Which substitutions help a three-helix minibinder against lamprey cystatin-B-like: a variant-by-variant walkthrough

The target is a cystatin-B-like protein from Petromyzontidae, the lampreys; the sequence used may be only one domain of it.

Target sequence: MLCGGTHKVQTATADIQKIAEEMKSHAEEKTGKKFTVFEAKTFTTQVVAGTNYFIKVHVGNEEYIHLRVYEPLPHTNQKRSLHSVEHPKQLGDELKYFG

Starting binder design: ESRLVRRALRLLRRMRRYVKRGEDRELFRDYDEFIEVMEEFLKENNHSEEEIRNVVAVLREMREAMKTASARMRYKLLAYAQKIVRFVQ

The two are predicted to dock like this:
Amino acid sequence: MLCGGTHKVQTATADIQKIAEEMKSHAEEKTGKKFTVFEAKTFTTQVVAGTNYFIKVHVGNEEYIHLRVYEPLPHTNQKRSLHSVEHPKQLGDELKYFG
Amino acid sequence: ESRLVRRALRLLRRMRRYVKRGEDRELFRDYDEFIEVMEEFLKENNHSEEEIRNVVAVLREMREAMKTASARMRYKLLAYAQKIVRFVQ
């Protein structure tokens, strides 16, 4: 079964920063790191029975990570979850779908 | 801003009023038009058939959920639909 592609990459908004902050402790757990800088820069989405967010986050020292966050539809009453993290990444690394 | 996006946003504003007033027939009429407007916008803006199917499927699932939803949940579903409008621009 083919997954849909992601939409156009957009600059992060306050809402996207909030989503990133919700995931911060989970990202620290998955990477084994502690982040004192955690600034969302860009994101893209994929609409699939909910929304996958792919977010480029600046974590200091010219280092970035990419988060994959799943947001279920509102009527399911489930919270967002961190699916996976790609690290380390660079500013120039393309933000795209990853499993 | 596309004419179709402006129409989609006007429909969403009107639907919120119908939720407030309990006018279910008008709500679902507008929602069905909203789906058509979104599908047309996606086609005109070079989204793949798979992306279009996924968006329409989500909108249809939310339509079903609204049938038995409280007003509070209906507002949440409409807010989510508005986020989708922003995502696909």

Everything below, the structures and the rankings alike, is computed by a prediction model, and nothing has been tested at the bench.

The first variant carried Lys76Arg + Phe87Ile, both on the binder's helix 4. It ranked worse than the starting design, which stayed the best design so far. The binder's Phe87 had packed against the target's Thr45, Thr51 and Tyr53. Ile87 kept Thr45 and picked up His7, but lost the other two. Arg76 packed on the target's Pro74, which Lys76 had only grazed, and that gain did not make up the difference. A likely reason is that isoleucine lacks the flat aromatic face that phenylalanine offers Tyr53.

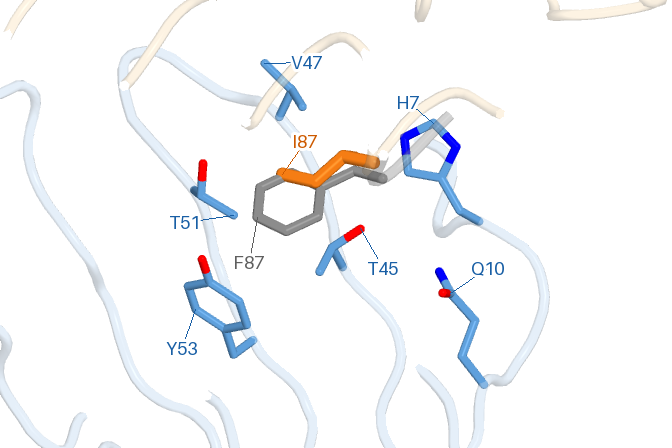
Close-up of Phe87Ile near the target's Thr45, Thr51 and Tyr53, with the old side chain gray, the new one orange and the target's residues blue. Each close-up shows one of several predicted models, with close polar atoms joined by dashes; the text follows the consensus of the predictions, so the two can differ.

Next came Glu61Met on helix 3, with Lys76Glu + Arg86Gln on helix 4. This combination is expected to hurt, so none of it was kept. The binder's Glu61 had packed on the target's Leu73 and His75 and hydrogen-bonded to His75; Met61 held only Leu73. Glu76 did no more at Pro74 than lysine had, while residue 86 gained a hydrogen bond from its backbone to the target's Gln10. Methionine cannot replace glutamate's polar link to His75, which may be part of the loss.

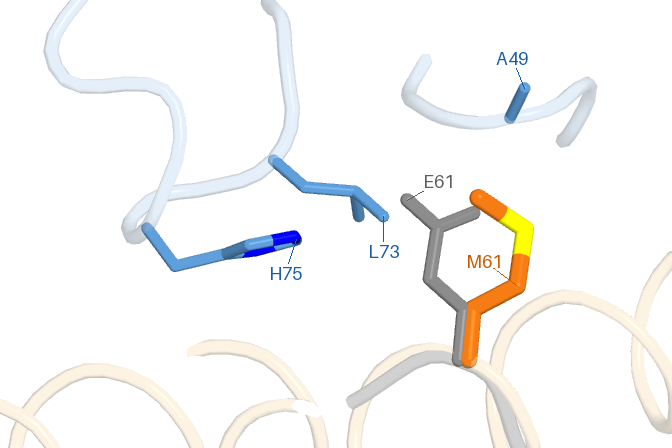
Close-up of Glu61Met beside the target's Leu73 and His75.

The third variant combined Glu51Tyr, on helix 3, with Val88Ile, near the end of helix 4. The modelled interaction got weaker, and the best design so far was unchanged. Tyr51 packed on the target's His7, where Glu51 had made only slight contact with Gly5, Thr6 and His7. Ile88 lost the marginal touch Val88 had on His7. The binder's Gln89 even gained a backbone hydrogen bond to the target's Lys8, so the contacts don't explain this result.

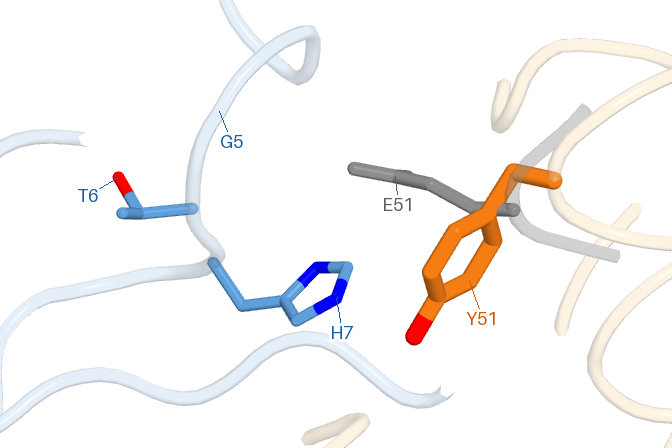
Close-up of Glu51Tyr near the target's Gly5, Thr6 and His7.

Then Glu50Met + Val55Met on helix 3 were tried with Phe87Tyr on helix 4. The result was a large predicted loss, and the starting design remained the reference. There, Glu50 packed on the target's Cys3 and Gly4 and hydrogen-bonded to the backbone of Gly4, Val55 packed on Val47, and Phe87 sat against Thr45, Thr51 and Tyr53. The model could not place this variant reliably, so its new contacts can't be read. Losing glutamate's polar group at position 50 is one possible contributor among three.

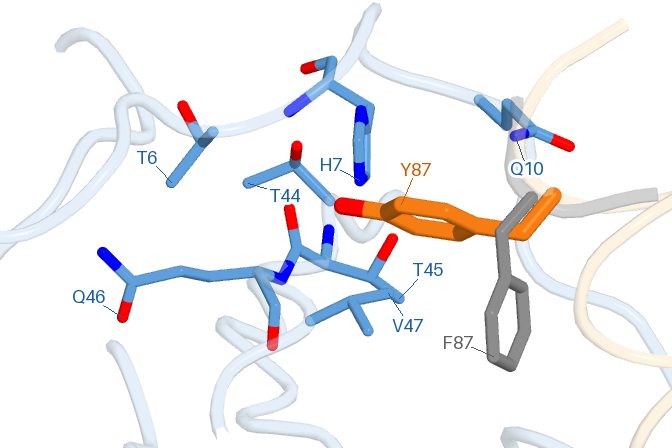
Phe87Tyr, with the variant laid onto the earlier design's pose, near the target's His7, Gln10 and Thr45.

Glu51Arg + Val55Ala, both on helix 3, followed. This variant is predicted to destabilize the complex, and neither substitution was carried forward. Arg51 formed a hydrogen bond to the backbone of the target's Thr6, a contact Glu51 did not have. Ala55, however, hardly reached the target's Val47, on which Val55 had packed. The smaller side chain probably leaves that hydrophobic contact underfilled, though the pair was never separated.

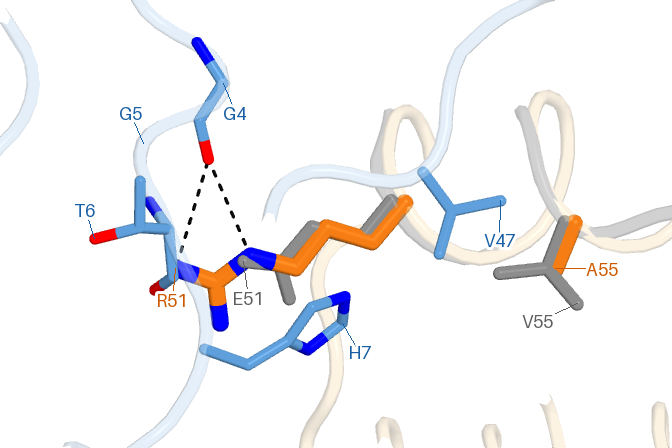
Close-up of Glu51Arg and Val55Ala near the target's Thr6, His7 and Val47.

Position 55 changed again in Val55Ser + Lys76Trp. It too ranked worse than the best design so far, and was dropped. Ser55 had little hold on the target's Val47, while Trp76 packed on Pro74 and the binder's Glu51 packed on His7. Elsewhere, the binder's Val58 let go of Ala49, and Tyr80 lost its hydrogen bond to the backbone of Glu71. Serine is small and polar, a poor match for a valine, which may outweigh what tryptophan added.

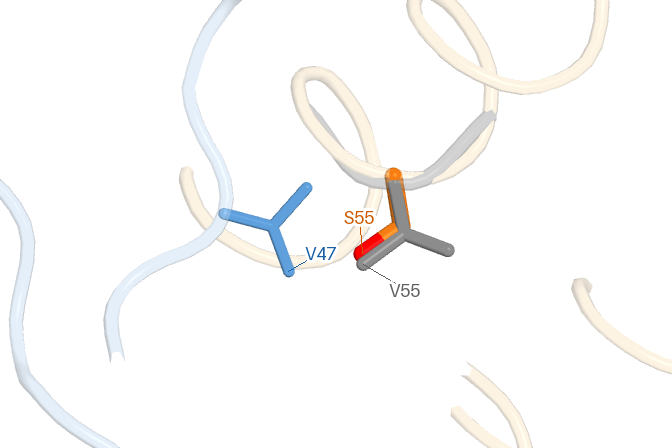
Close-up of Val55Ser facing the target's Val47.

The seventh variant placed three hydrophobic side chains on helix 3: Glu50Leu + Glu51Phe + Val58Leu. The model ranked it far worse, and the starting design held its place. In that design Glu50 met Cys3 and Gly4 of the target, Glu51 lay loosely by Gly5, Thr6 and His7, and Val58 packed on Val47, Ala49 and Leu73. No trustworthy arrangement emerged for the variant. Trading two charged residues for greasy ones may have cost polar contacts, but the three changes can't be told apart.

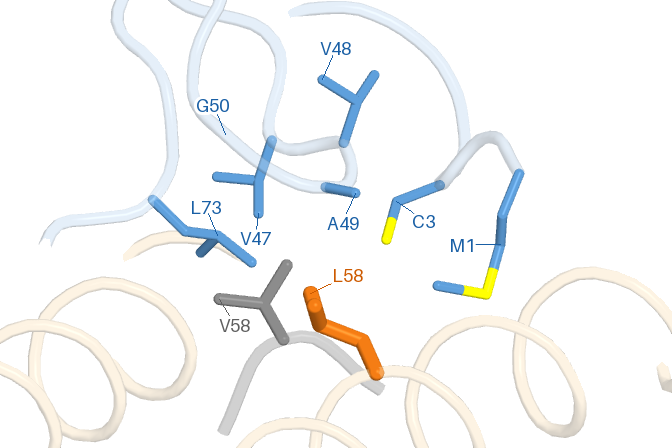
Close-up of Val58Leu among the target's Val47, Ala49 and Leu73.

Glu50Met + Val58Tyr, on helix 3, were then joined by Lys83Tyr on helix 4. Again the predicted loss was large, and nothing was retained. Besides the contacts of Glu50 and Val58 already described, the starting design had a salt bridge from the binder's Lys83 to the target's Glu71, even with the like-charged Arg80 close by. The variant's pose was too uncertain to interpret. Tyrosine carries no positive charge for Glu71, which is a plausible part of the problem.

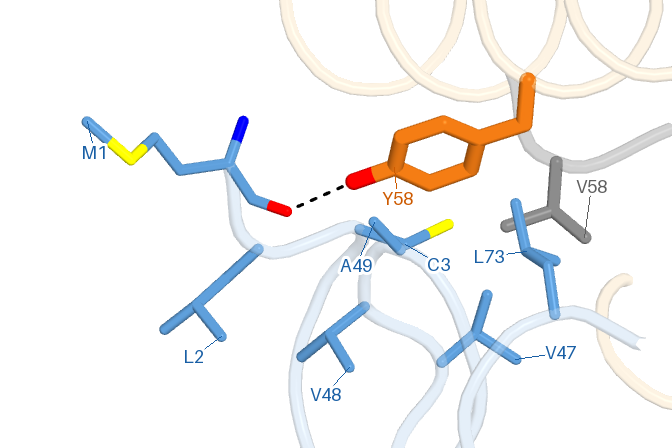
Close-up of Val58Tyr near the target's Val47, Ala49 and Leu73.

A milder pair on helix 3, Val58Leu + Ala65Ser, came next. The modelled interaction was weaker than in the best design so far, which therefore stood. Leu58 packed on the same three target residues as Val58 (Val47, Ala49 and Leu73), and Ser65 still packed on His75. The binder's Lys76 gained packing on Pro74, but Glu61 lost its hydrogen bond to His75. That lost bond may matter; the contacts at the two substituted positions offer no explanation.

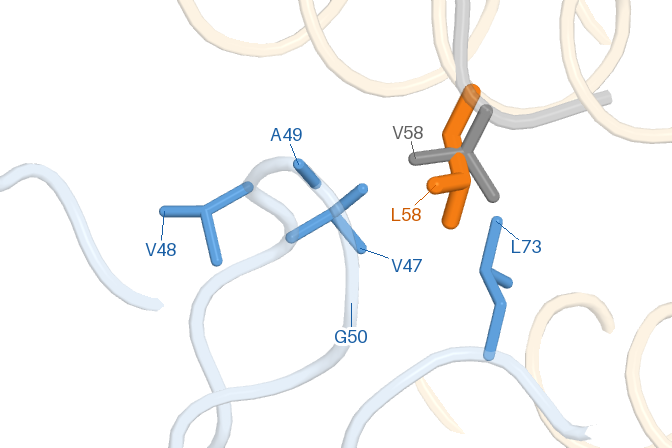
Close-up of Val58Leu near the target's Val47, Ala49 and Leu73.

Asn54Val on helix 3 was paired with Tyr80Val on helix 4. The variant is expected to hurt binding, and the starting residues were kept. Val54 packed on the target's Val48, an improvement on asparagine's glancing contact. Tyr80 had hydrogen-bonded to Thr51 and to the backbones of Thr51 and Glu71, while packing on Glu71, Leu73 and Pro74; Val80 held only Pro74. The binder's Lys83 also lost its salt bridge to Glu71. Valine has neither a hydroxyl nor a ring, which fits the loss.

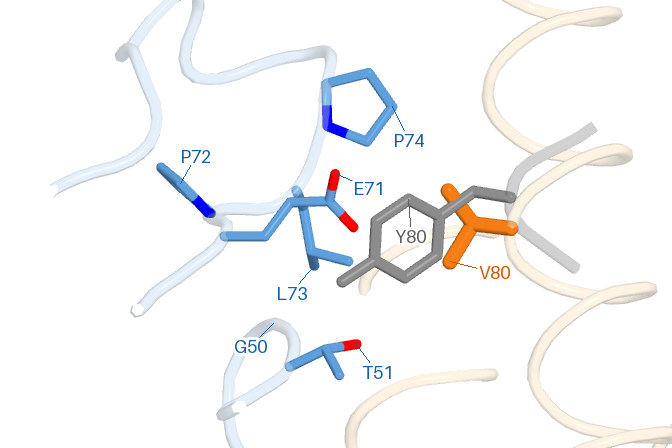
Close-up of Tyr80Val near the target's Thr51, Glu71, Leu73 and Pro74.

The next variant held His47Tyr in the loop before helix 3, Val58Thr on helix 3 and Leu77Asp on helix 4. It ranked better, and all three substitutions were carried forward in a new best design so far. Thr58 kept valine's packing on the target's Val47, Ala49 and Leu73 and added a hydrogen bond to the backbone of Ala49. Tyr47 packed on Gly5, whereas Asp77 mostly gave up Pro74 and His75. The binder's Ile84 also came to pack on Val47. Threonine is close to valine in size but has a hydroxyl, so it could plausibly add a polar contact at no cost in packing.

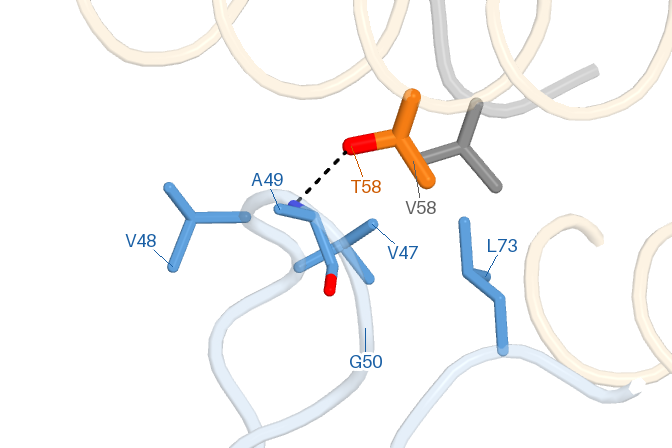
Close-up of Val58Thr near the target's Val47, Ala49 and Leu73.

On that design, Asn46His + Ser48Tyr in the loop were tested with Tyr80His on helix 4. The model ranked the variant far worse, and the previous design stayed in front. Asn46 had paired backbone to backbone with the target's Gly4 and Gly5, Ser48 had no steady contact, and Tyr80 held its hydrogen bonds to Thr51 and Glu71 along with its packing. The variant could not be placed with confidence. Histidine is smaller than tyrosine and lacks its hydroxyl, which may have weakened position 80.

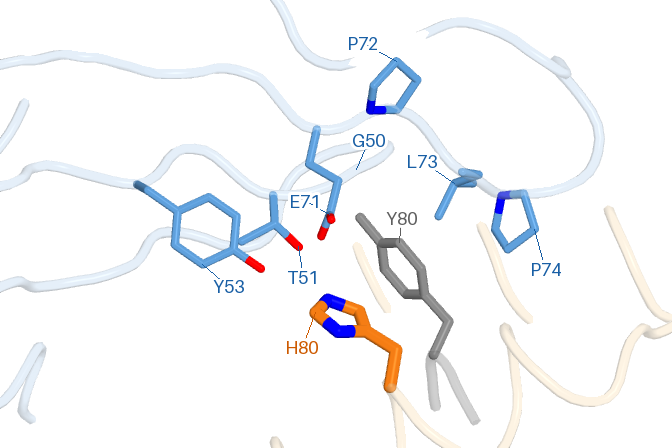
Tyr80His, with the variant laid onto the earlier design's pose, near the target's Thr51, Glu71 and Leu73.

Asn45Leu, at helix 2, and Glu61His, on helix 3, made up the following variant. It brought another large predicted loss, so both were discarded. Leu45 found no steady partner on the target, as was true of Asn45. His61 kept the packing on Leu73 but lost both the packing on His75 and the hydrogen bond to it. The binder's Tyr80 also lost its contacts with Glu71. Losing glutamate's negative charge beside the target's His75 is a reasonable suspect.

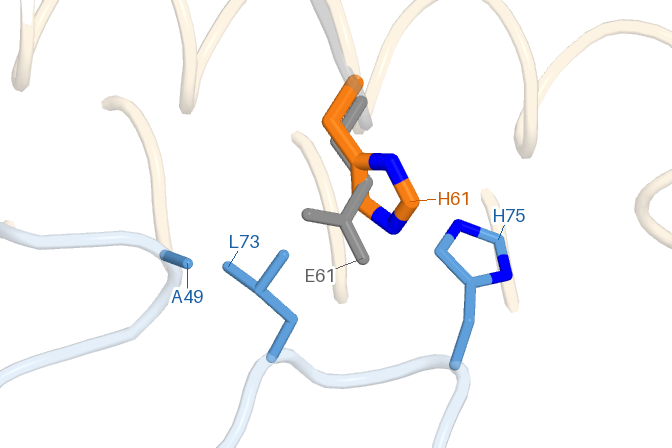
Close-up of Glu61His near the target's Leu73 and His75.

Asn46Gly, in the loop, was then combined with Asp77Leu on helix 4, which restored the starting residue at 77. This variant is predicted to stabilize the complex, and both changes were carried into the best design so far. Leu77 packed on the target's Pro74, where Asp77 had made only light contact, and the binder's Met73 packed on His75 again. A hydrophobic side chain suits proline better than a charged one. Gly46, by contrast, gave up the backbone pairing with Gly4 and Gly5, so its own contribution is unclear.

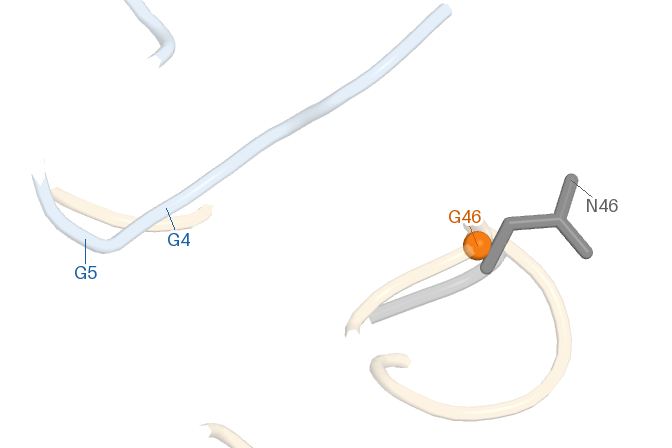
Close-up of Asn46Gly near the target's Gly4 and Gly5.

Three helix 4 substitutions came together next: Lys76Arg + Leu77Asp + Phe87Ile. The predicted loss was large, and the best design so far kept its original residues. Arg76 exchanged packing on the target's Pro74 for a hydrogen bond to Asn77. Asp77 barely reached Pro74 and His75, and Ile87 packed on Val47 instead of Thr45, Thr51 and Tyr53. The binder's Tyr80 lost its Glu71 contacts as well. Less hydrophobic packing along this helix probably contributed, but no single change can be blamed.

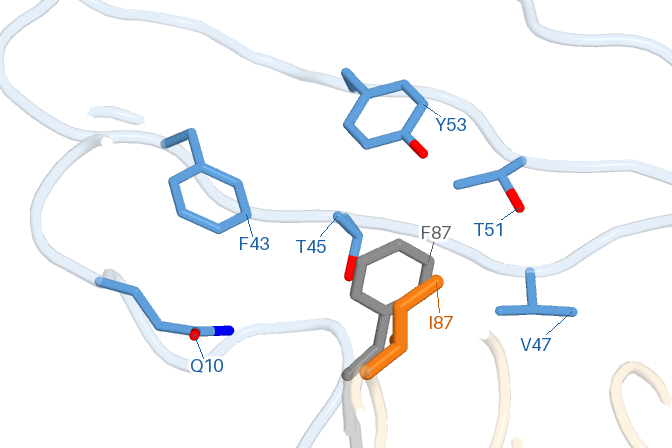
Close-up of Phe87Ile near the target's Thr45, Val47, Thr51 and Tyr53.

Lys83Met + Phe87Ala also fell on helix 4. The variant ranked worse, and neither substitution was kept. Met83 packed on the target's Tyr53 and Glu71 but could not keep the salt bridge to Glu71. Ala87 retained only Thr45 from phenylalanine's packing, though its backbone hydrogen-bonded to Gln10. Losing a charge pair and an aromatic ring together offers a simple explanation, without showing which counted more.

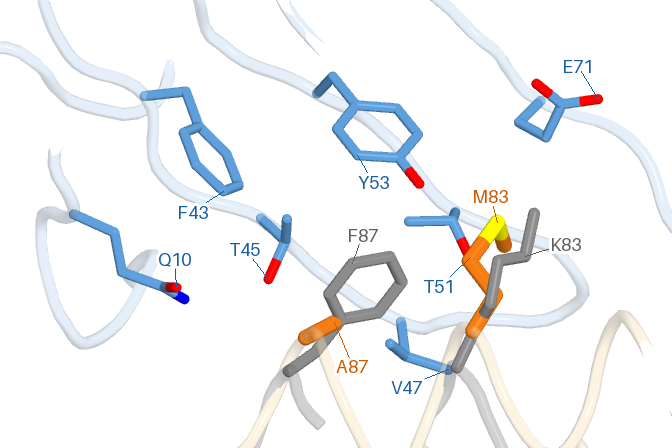
Close-up of Phe87Ala and Lys83Met near the target's Thr45, Thr51, Tyr53 and Glu71.

Ile84Met + Phe87Glu kept the focus on the end of helix 4. The interaction is modelled as much weaker, and the best design so far did not change. Met84 still packed on the target's Val47, as Ile84 had. Glu87 packed on Tyr53 and hydrogen-bonded to it, and its backbone bonded to Gln10, but the packing on Thr45 and Thr51 disappeared. A charged side chain is probably a poor substitute for phenylalanine's hydrophobic ring here.

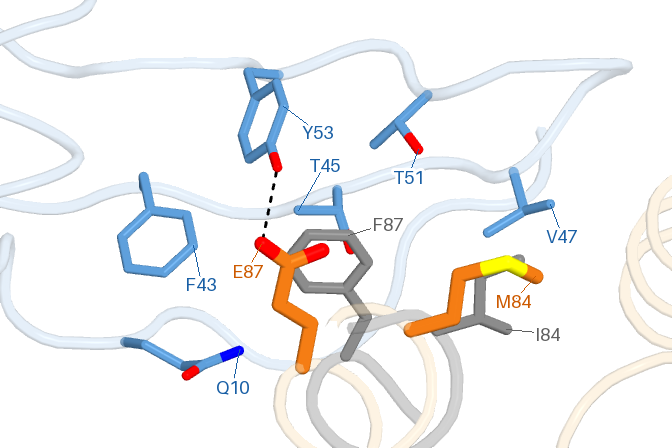
Close-up of Phe87Glu and Ile84Met near the target's Val47, Thr51 and Tyr53.

The last variant joined Tyr47Phe, in the loop, to Met73Lys on helix 4. It is predicted to destabilize the complex, so Tyr47 and Met73 stayed. Phe47 packed on the target's Thr6, while Tyr47 had touched Cys3, Gly4 and Gly5 lightly. Lys73 lost methionine's packing on Pro74 and His75. The binder's Tyr80 also lost contacts with Glu71, although Lys83 gained a hydrogen bond to Tyr53. Swapping a hydrophobic side chain for a charged one next to Pro74 may explain some of this.

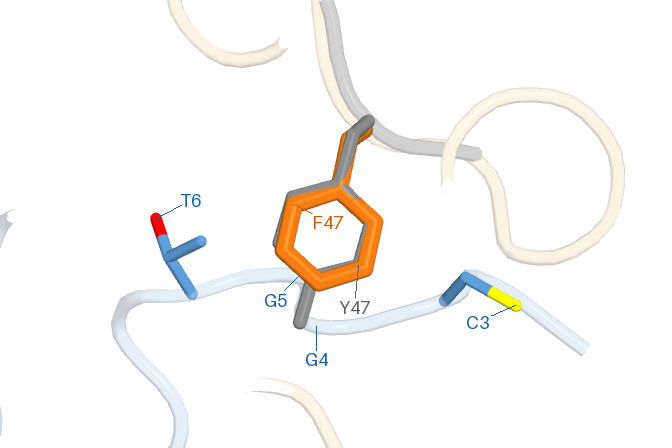
Close-up of Tyr47Phe near the target's Cys3, Gly4, Gly5 and Thr6.

The overall best is therefore the starting design plus Asn46Gly + His47Tyr + Val58Thr, with Leu77 back in place. It is predicted to be a large improvement on the start.

Final design: ESRLVRRALRLLRRMRRYVKRGEDRELFRDYDEFIEVMEEFLKENGYSEEEIRNVVATLREMREAMKTASARMRYKLLAYAQKIVRFVQ

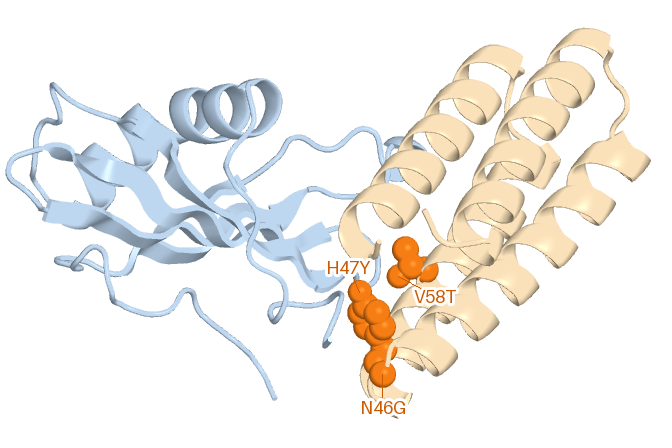
The whole final complex, with the target pale blue, the binder pale orange and the side chains that differ from the start shown as orange spheres.

What does this target want from a binder? Every variant changed at least two residues, so these are leanings in the predictions, not isolated effects. On helix 4, they favor phenylalanine at 87 against the target's Thr45, Thr51 and Tyr53: isoleucine, tyrosine, alanine and glutamate all came in losing combinations. They favor tyrosine at 80, which both packs and hydrogen-bonds around Thr51 and Glu71, and lysine at 83, whose positive charge pairs with Glu71. Hydrophobic residues at 73 and 77 suit Pro74, though Asp77 did appear in one improved variant.

On helix 3, position 55 seems to want a valine against the target's Val47, since alanine, serine and methionine all came with losses. Position 58 wants something compact, and threonine, which can also hydrogen-bond to the backbone of Ala49, looks best; leucine and tyrosine did not help. Glutamate at 61 fared better than methionine or histidine beside Leu73 and His75. In the loop, glycine at 46 and tyrosine at 47 came with gains, but their separate value is unknown.

The predictions advise against replacing Glu50 with methionine or leucine, which always accompanied large losses, though never alone. They also advise against trimming the helix 4 aromatics, or trading a core contact for a new one at the edge: extra packing on Pro74 from position 76, or on His7 from position 51, never rescued a variant.